Target, FeS cluster biogenesis domain-containing protein from Bacteria: MQPVIQTDIITVSSSAVQAIRELLNERKLEGYALRLFVSGKTCSGYQYGMSLDDAIAESDISFDADGIKVVVDNASIDYLKGAKLDFIDDERGKGFLVDNPNLALSCSCDSGGDGGGCCS
Starting binder, a nanobody numbered straight along its chain: EVQLVESGGGLVQPGGSLRLSCAASGVTASNYEMGWFRQAPGKGREFVATHLTIRGRVRTNYADSVKGRFTISRDNAGNSVYLQMNSLRAEDTAVYYCLFDGLLRVGGPGPSKYWGQGTQVTVSS
Everything below is computed, the structures and the verdicts on binding alike; nothing has been measured in a laboratory.

Q: Is the G110->D + S112->T variant an improvement over the working design, here the starting binder, for binding the target?

A: No, it's predicted to be a step backward, so the starting binder stays the working design. Both positions lie in CDR3. In the working design, the backbone of G110 hydrogen-bonds with the backbone of the target's K94, and S112 lightly touches the same lysine. In the variant, D110 only grazes K94 and the backbone bond is gone, while T112 has no lasting contact. An acid beside a lysine sounds attractive, but here it probably doesn't make up for the lost hydrogen bond.

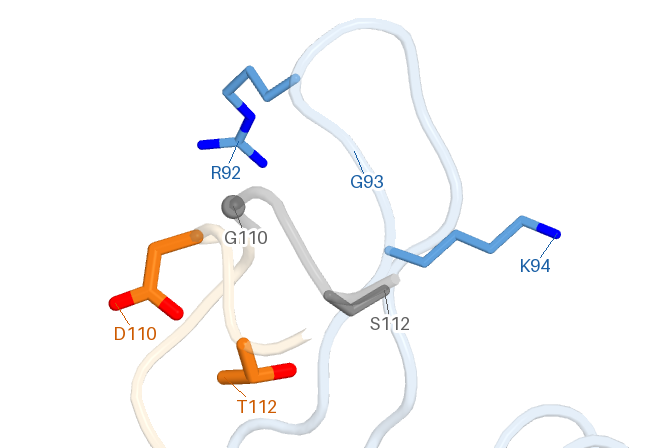
Close-up of G110->D + S112->T with the old side chains gray, the new ones orange, and the target's R92, G93 and K94 blue. Throughout, dashed lines are the polar contacts of just the one model drawn; a bond that most other predictions lack is treated as absent in the text.

Q: If we swap in the R105->P + G110->D variant, does the binder hold onto the target any differently?

A: Yes, it is predicted to lose hold, and by a wide margin; the working design is unchanged. Before the round, two CDR3 backbones bond with the target's backbone: R105 with F96, and G110 with K94. Afterward the model settles on no reliable placement for either new residue, so there are no new contacts to read. The contacts therefore can't say which substitution does the harm, or whether it takes both.

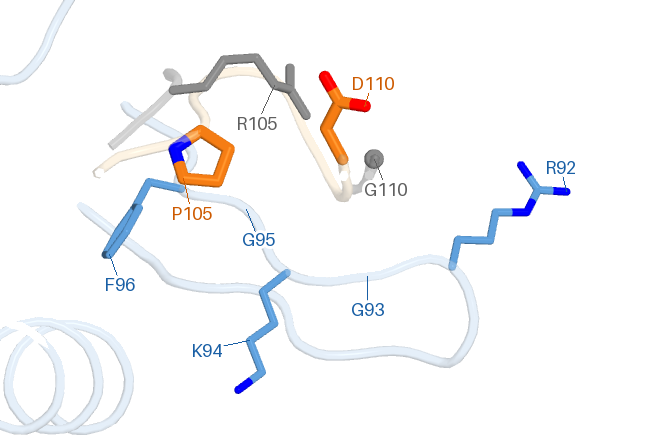
Close-up of R105->P + G110->D, with the target's R92, G93, K94, G95 and F96.

Q: What happens to binding of the target when the binder carries I54->K + R59->H + D101->Q?

A: Binding probably deteriorates, and badly, so the working design stays. In CDR2, I54 packs against the target's Y32, L52 and D53, and R59 forms a salt bridge with the target's D54. In CDR3, D101 forms another with the target's R27. None of the three replacements has a trustworthy modelled position. A likely reason is lost charge pairing, since glutamine is neutral and histidine is mostly so, but the round doesn't separate that from the effect of putting a charged lysine where isoleucine packs.

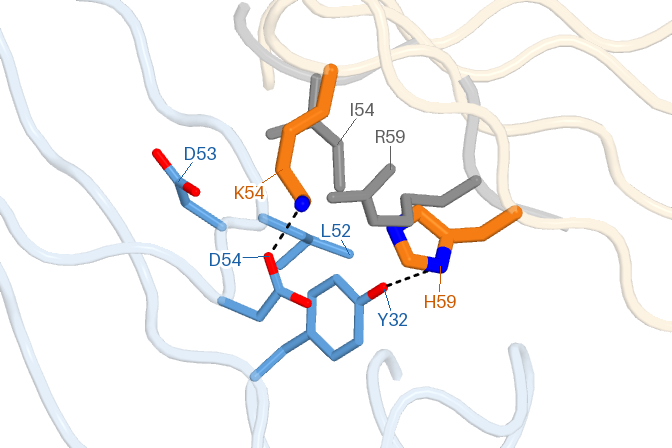
Close-up of I54->K and R59->H, with the target's Y32, L52, D53 and D54.

Q: Does E33->P + R59->K do anything to binding at all?

A: Yes, it is predicted to weaken it, and the working design is kept. E33, in CDR1, forms a salt bridge with the target's R27, while R59, in CDR2, pairs with the target's D54. The model places neither new side chain with confidence. Lysine keeps the positive charge at 59, whereas proline has no charge to offer R27, so the loss at 33 is the easier one to explain. That remains an inference, because the two substitutions came together.

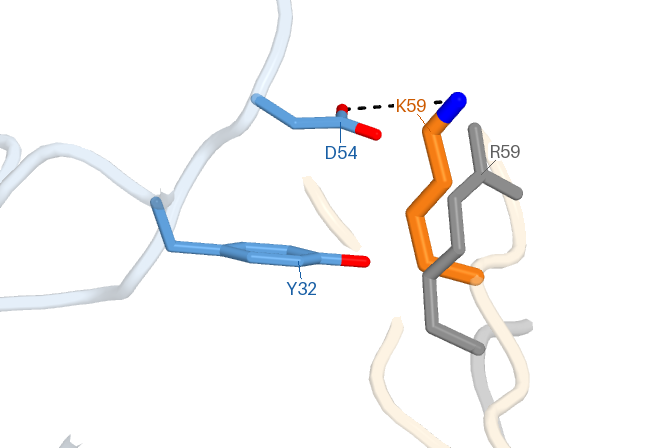
Close-up of R59->K, with the target's Y32 and D54.

Q: Is the R55->Y + P109->H + G110->L variant an improvement over the working design for binding the target?

A: No, it's predicted to be a large step backward, and the working design stands. R55, in CDR2, has a mixed position: it forms a salt bridge with the target's D53 but also sits close to the target's R35, a like charge. In CDR3, P109 packs on the target's I88, D90 and G93, next to the backbone bond from G110 to K94. The new residues have no dependable pose, so the fall can't be assigned to any one of them. Tyrosine, at least, can't replace arginine's charge in the pairing with D53.

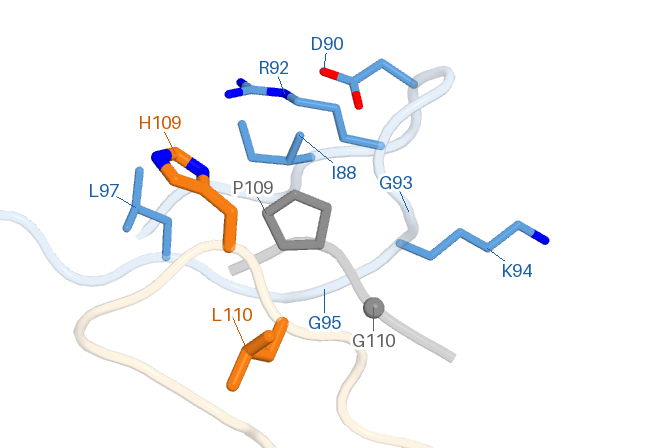
Close-up of P109->H and G110->L, with the target's I88, D90, R92, G93, K94, G95 and L97.

Q: If we swap in the R55->N + G102->I variant, does the binder hold onto the target any differently?

A: Yes, it is predicted to hold on better, and it becomes the working design. N55 gives up the salt bridge but hydrogen-bonds to the target's D53 and D54 and packs on D53. I102, in CDR3, has no lasting target contact, just like the glycine before it. Elsewhere, N31 now packs on the target's S51, and the side chain of R59 hydrogen-bonds to the backbone of K28. Removing a positive charge from beside the target's R35 may help, though the contribution of I102 isn't isolated.

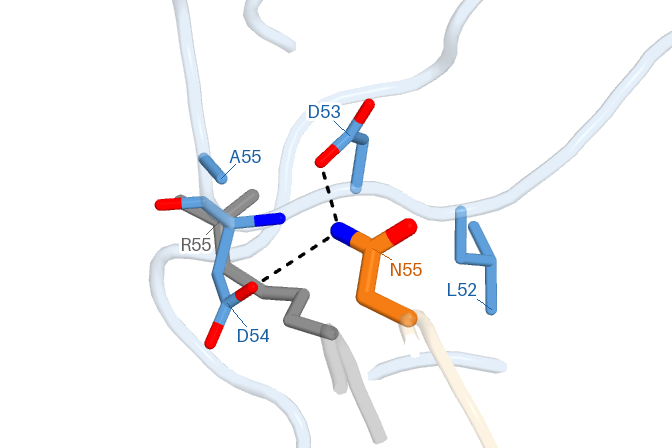
Close-up of R55->N, the old binder laid onto the new pose, with the target's L52, D53, D54 and A55.

Q: What happens to binding of the target when the binder carries L103->W + G110->E?

A: Binding probably deteriorates sharply, so the working design carries on. Both changes are in CDR3. L103 packs on the target's L23; W103 packs on L23 and also L52, yet the whole pose shifts. E110 only brushes K94, without the backbone bond that G110 made. The shifted binder gains salt bridges from R57 to D53 and from R59 to D54, but I54 no longer packs on the target's L29, and N31 and R59 lose hydrogen bonds to the target's backbone. Tryptophan's bulk may force the shift, but E110 could share the blame.

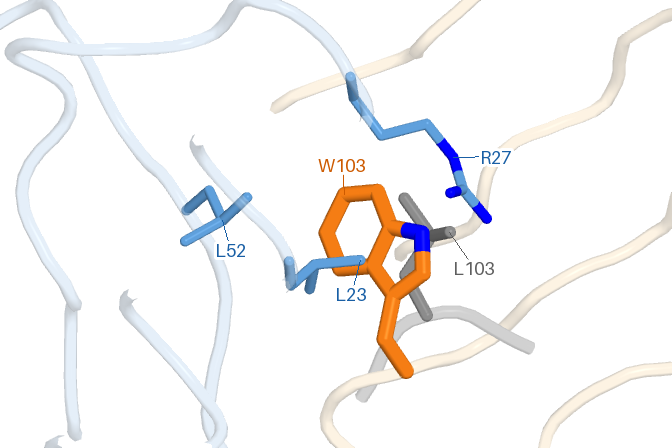
Close-up of L103->W, with the target's L23, R27 and L52.

Q: Does R57->H + R59->E + L104->Y do anything to binding at all?

A: Yes, it is predicted to weaken it; the working design remains. In CDR2, R57 forms a salt bridge with the target's D54, but H57 merely grazes L29 and Y32. R59's side chain bonds to the backbone of the target's R27 and K28, while E59 finds nothing lasting. In CDR3, Y104 keeps L104's packing on the target's L23, M50, L52 and F96 and adds a hydrogen bond to the backbone of M50, but drops L34 and S51. Losing two positive side chains near an acidic patch is a plausible cause, though tyrosine isn't cleared.

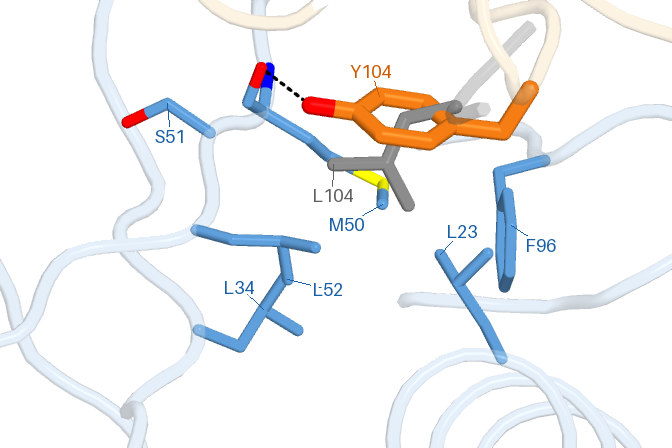
Close-up of L104->Y, with the target's L23, L34, M50, S51, L52 and F96.

Q: Is the R57->K + R105->P + S112->T variant an improvement over the working design for binding the target?

A: Yes, it's a predicted improvement, and it becomes the working design. K57 keeps the salt bridge with the target's D54. P105 keeps the backbone bond with F96 and packs on K94, G95 and F96, where R105 packed only on G95. T112 just touches K94. Two hydrogen bonds disappear: one from N31 to the backbone of the target's L52, and one between the backbones of G108 and F96. Proline's wider nonpolar packing may outweigh them, but the three substitutions aren't tested apart.

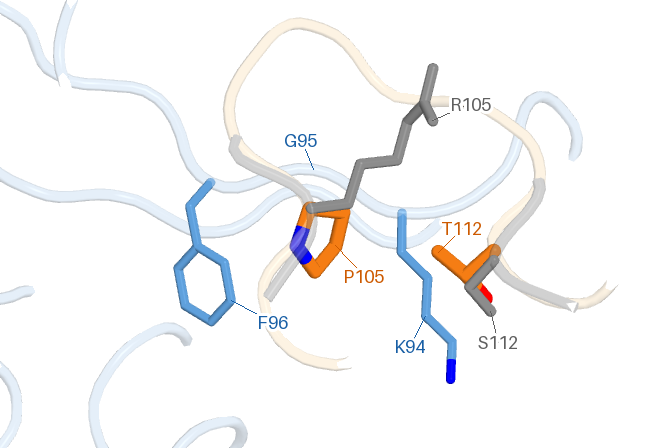
Close-up of R105->P and S112->T, with the target's K94, G95 and F96.

Q: If we swap in the N31->Q + P109->Y variant, does the binder hold onto the target any differently?

A: Yes, it is predicted to lose hold, and the working design stays. In CDR1, Q31 actually gains: it packs on the target's S51 and L52 and bonds to the backbone of L52. In CDR3, P109 packs on the target's I88, R92, G93 and K94, while Y109 keeps only R92. P105 also stops packing on K94, and G110 loses its backbone bond there. The larger tyrosine probably fits this stretch less well, although the pairing leaves some doubt.

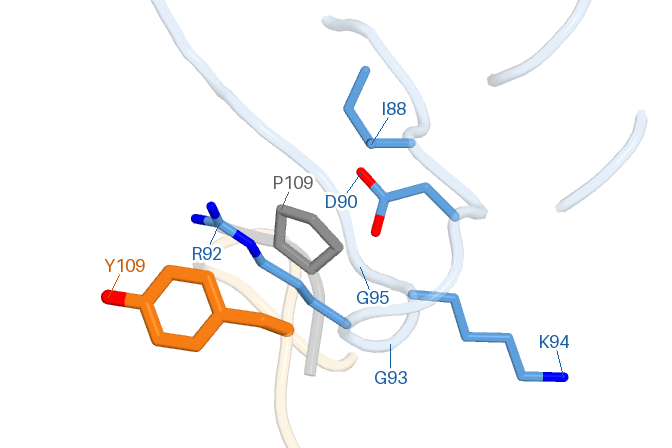
Close-up of P109->Y, with the target's I88, D90, R92, G93, K94 and G95.

Q: What happens to binding of the target when the binder carries T53->V + G110->D?

A: Binding probably improves, and this variant becomes the working design. Position 53, in CDR2, has no lasting target contact with either residue. D110 keeps the backbone hydrogen bond with the target's K94, which it failed to do when paired with T112 in the first round. Because the listed contacts hardly change, they don't explain the gain, and neither substitution can claim it.

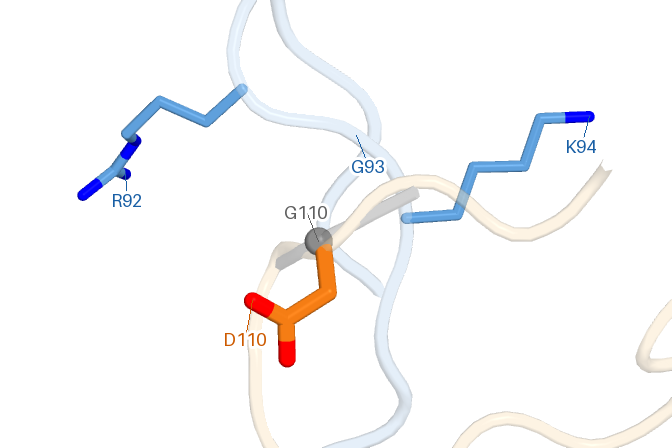
Close-up of G110->D, with the target's R92, G93 and K94.

Q: Does N55->D + P109->D do anything to binding at all?

A: Yes, it is predicted to weaken it greatly, so the working design is retained. N55 lightly touches the target's S51, L52 and D53; D55 reaches only S51. P109's packing on I88, R92, G93 and K94 shrinks to a slight touch on K94, and D110 loses its backbone bond with that lysine. L104 does gain packing on the target's L34. A charged, polar aspartate is probably a poor substitute for proline's packing surface, but D55 changes at the same time.

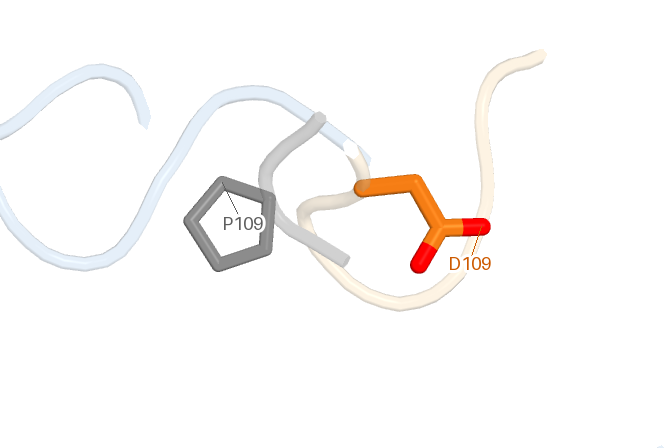
Close-up of P109->D, the old binder laid onto the new pose, with no target residue close enough to be drawn.

Q: Is the L104->P + D110->W variant an improvement over the working design for binding the target?

A: No, it's predicted to be a large step backward, and the working design holds. L104 packs on the target's L23, M50, S51 and L52, and D110 supplies the backbone bond with K94. Neither replacement is modelled in a reliable position. Proline is smaller than leucine and probably fills the greasy contact less well, but the bulky tryptophan may matter just as much.

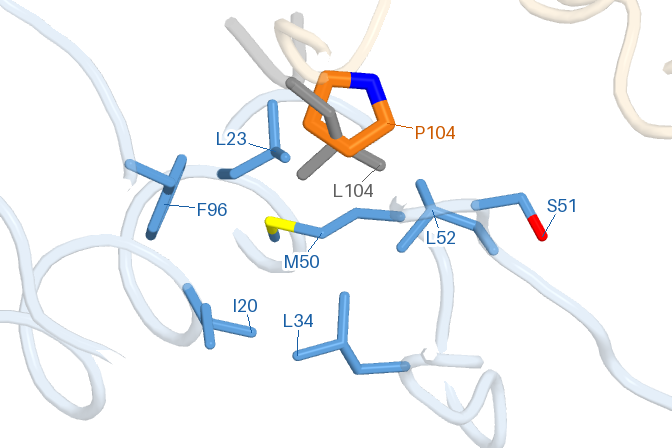
Close-up of L104->P, with the target's I20, L23, L34, M50, S51, L52 and F96.

Q: If we swap in the R59->I + V106->I + D110->N variant, does the binder hold onto the target any differently?

A: Not really; the prediction is about the same as before, and the working design is left as it was. I59 loses R59's hydrogen bonds to the backbone of the target's R27 and K28 and only skims L29 and Y32. In CDR3, I106 still packs on the target's G49 and M50 but not Y48. N110 keeps the backbone bond with K94. The binder's own L52 gains packing on the target's L29, which may offset part of the loss.

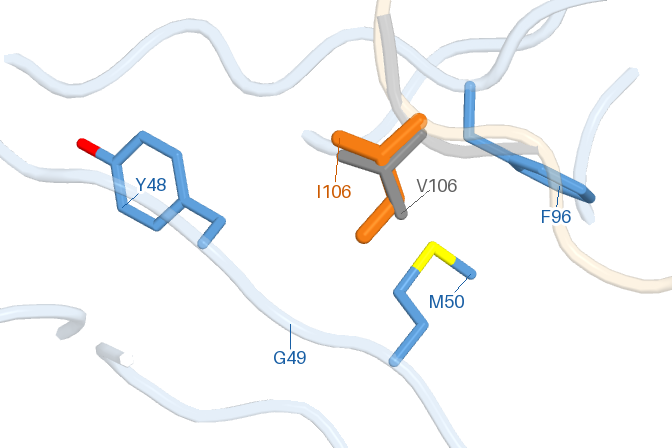
Close-up of V106->I, with the target's Y48, G49, M50 and F96.

Q: What happens to binding of the target when the binder carries L52->S + K57->H?

A: Binding probably deteriorates, so the working design is again unchanged. Both positions are in CDR2. The binder's L52 packs on the target's R27, which S52 scarcely meets. K57's salt bridge with D54 vanishes, and H57 makes no lasting contact. N31 stops packing on S51, and R59 loses its bonds to the backbone of R27 and K28. Serine is smaller and more polar than leucine, and histidine is mostly uncharged, so either loss could contribute.

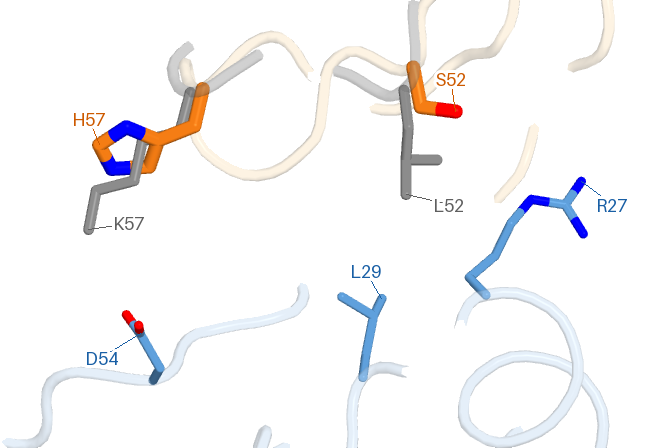
Close-up of L52->S and K57->H, with the target's R27, L29 and D54.

The overall best is the variant from the T53->V + G110->D round, predicted to bind far better than the starting binder: EVQLVESGGGLVQPGGSLRLSCAASGVTASNYEMGWFRQAPGKGREFVATHLVINGKVRTNYADSVKGRFTISRDNAGNSVYLQMNSLRAEDTAVYYCLFDILLPVGGPDPTKYWGQGTQVTVSS

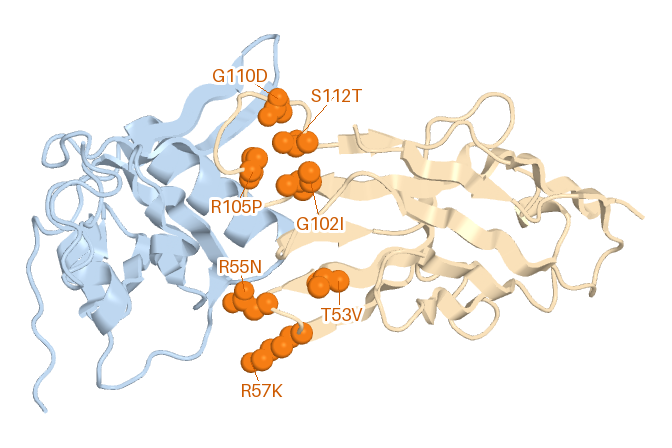
The whole final complex, target pale blue and binder pale orange, with the side chains that differ from the start shown as orange spheres.

Q: What does this target want from a binder?

A: The predictions favor a nonpolar core flanked by matched charges. L103 and L104 pack around the target's L23, with L104 also reaching M50, S51 and L52; the bulkier, more polar or smaller replacements tried there all came in losing rounds. V106 packs nearby, and isoleucine seems tolerable. I54 and L52 of the binder also favor nonpolar side chains.

Around that core, acids at 33 and 101 suit the target's R27, and a lysine or arginine at 57 suits D54; histidine at 57 lost both times. R59 helps by bonding to the target's backbone, but the level round with isoleucine suggests it isn't essential. At 55, asparagine looks better than arginine, while tyrosine and aspartate appeared only in losing rounds.

Along the target's 92 to 96 stretch, proline is favored at 109, where histidine, tyrosine and aspartate all lost. Proline at 105 belongs to the best design, though it also appeared in one heavy loss. At 110, what seems to matter is the backbone bond with K94: glycine, aspartate and asparagine can all keep it, but aspartate doesn't always. Avoid bulky side chains there, and avoid giving up charge partners or nonpolar packing. Most of these substitutions were tested in company, so treat each lesson as a lead rather than a proof.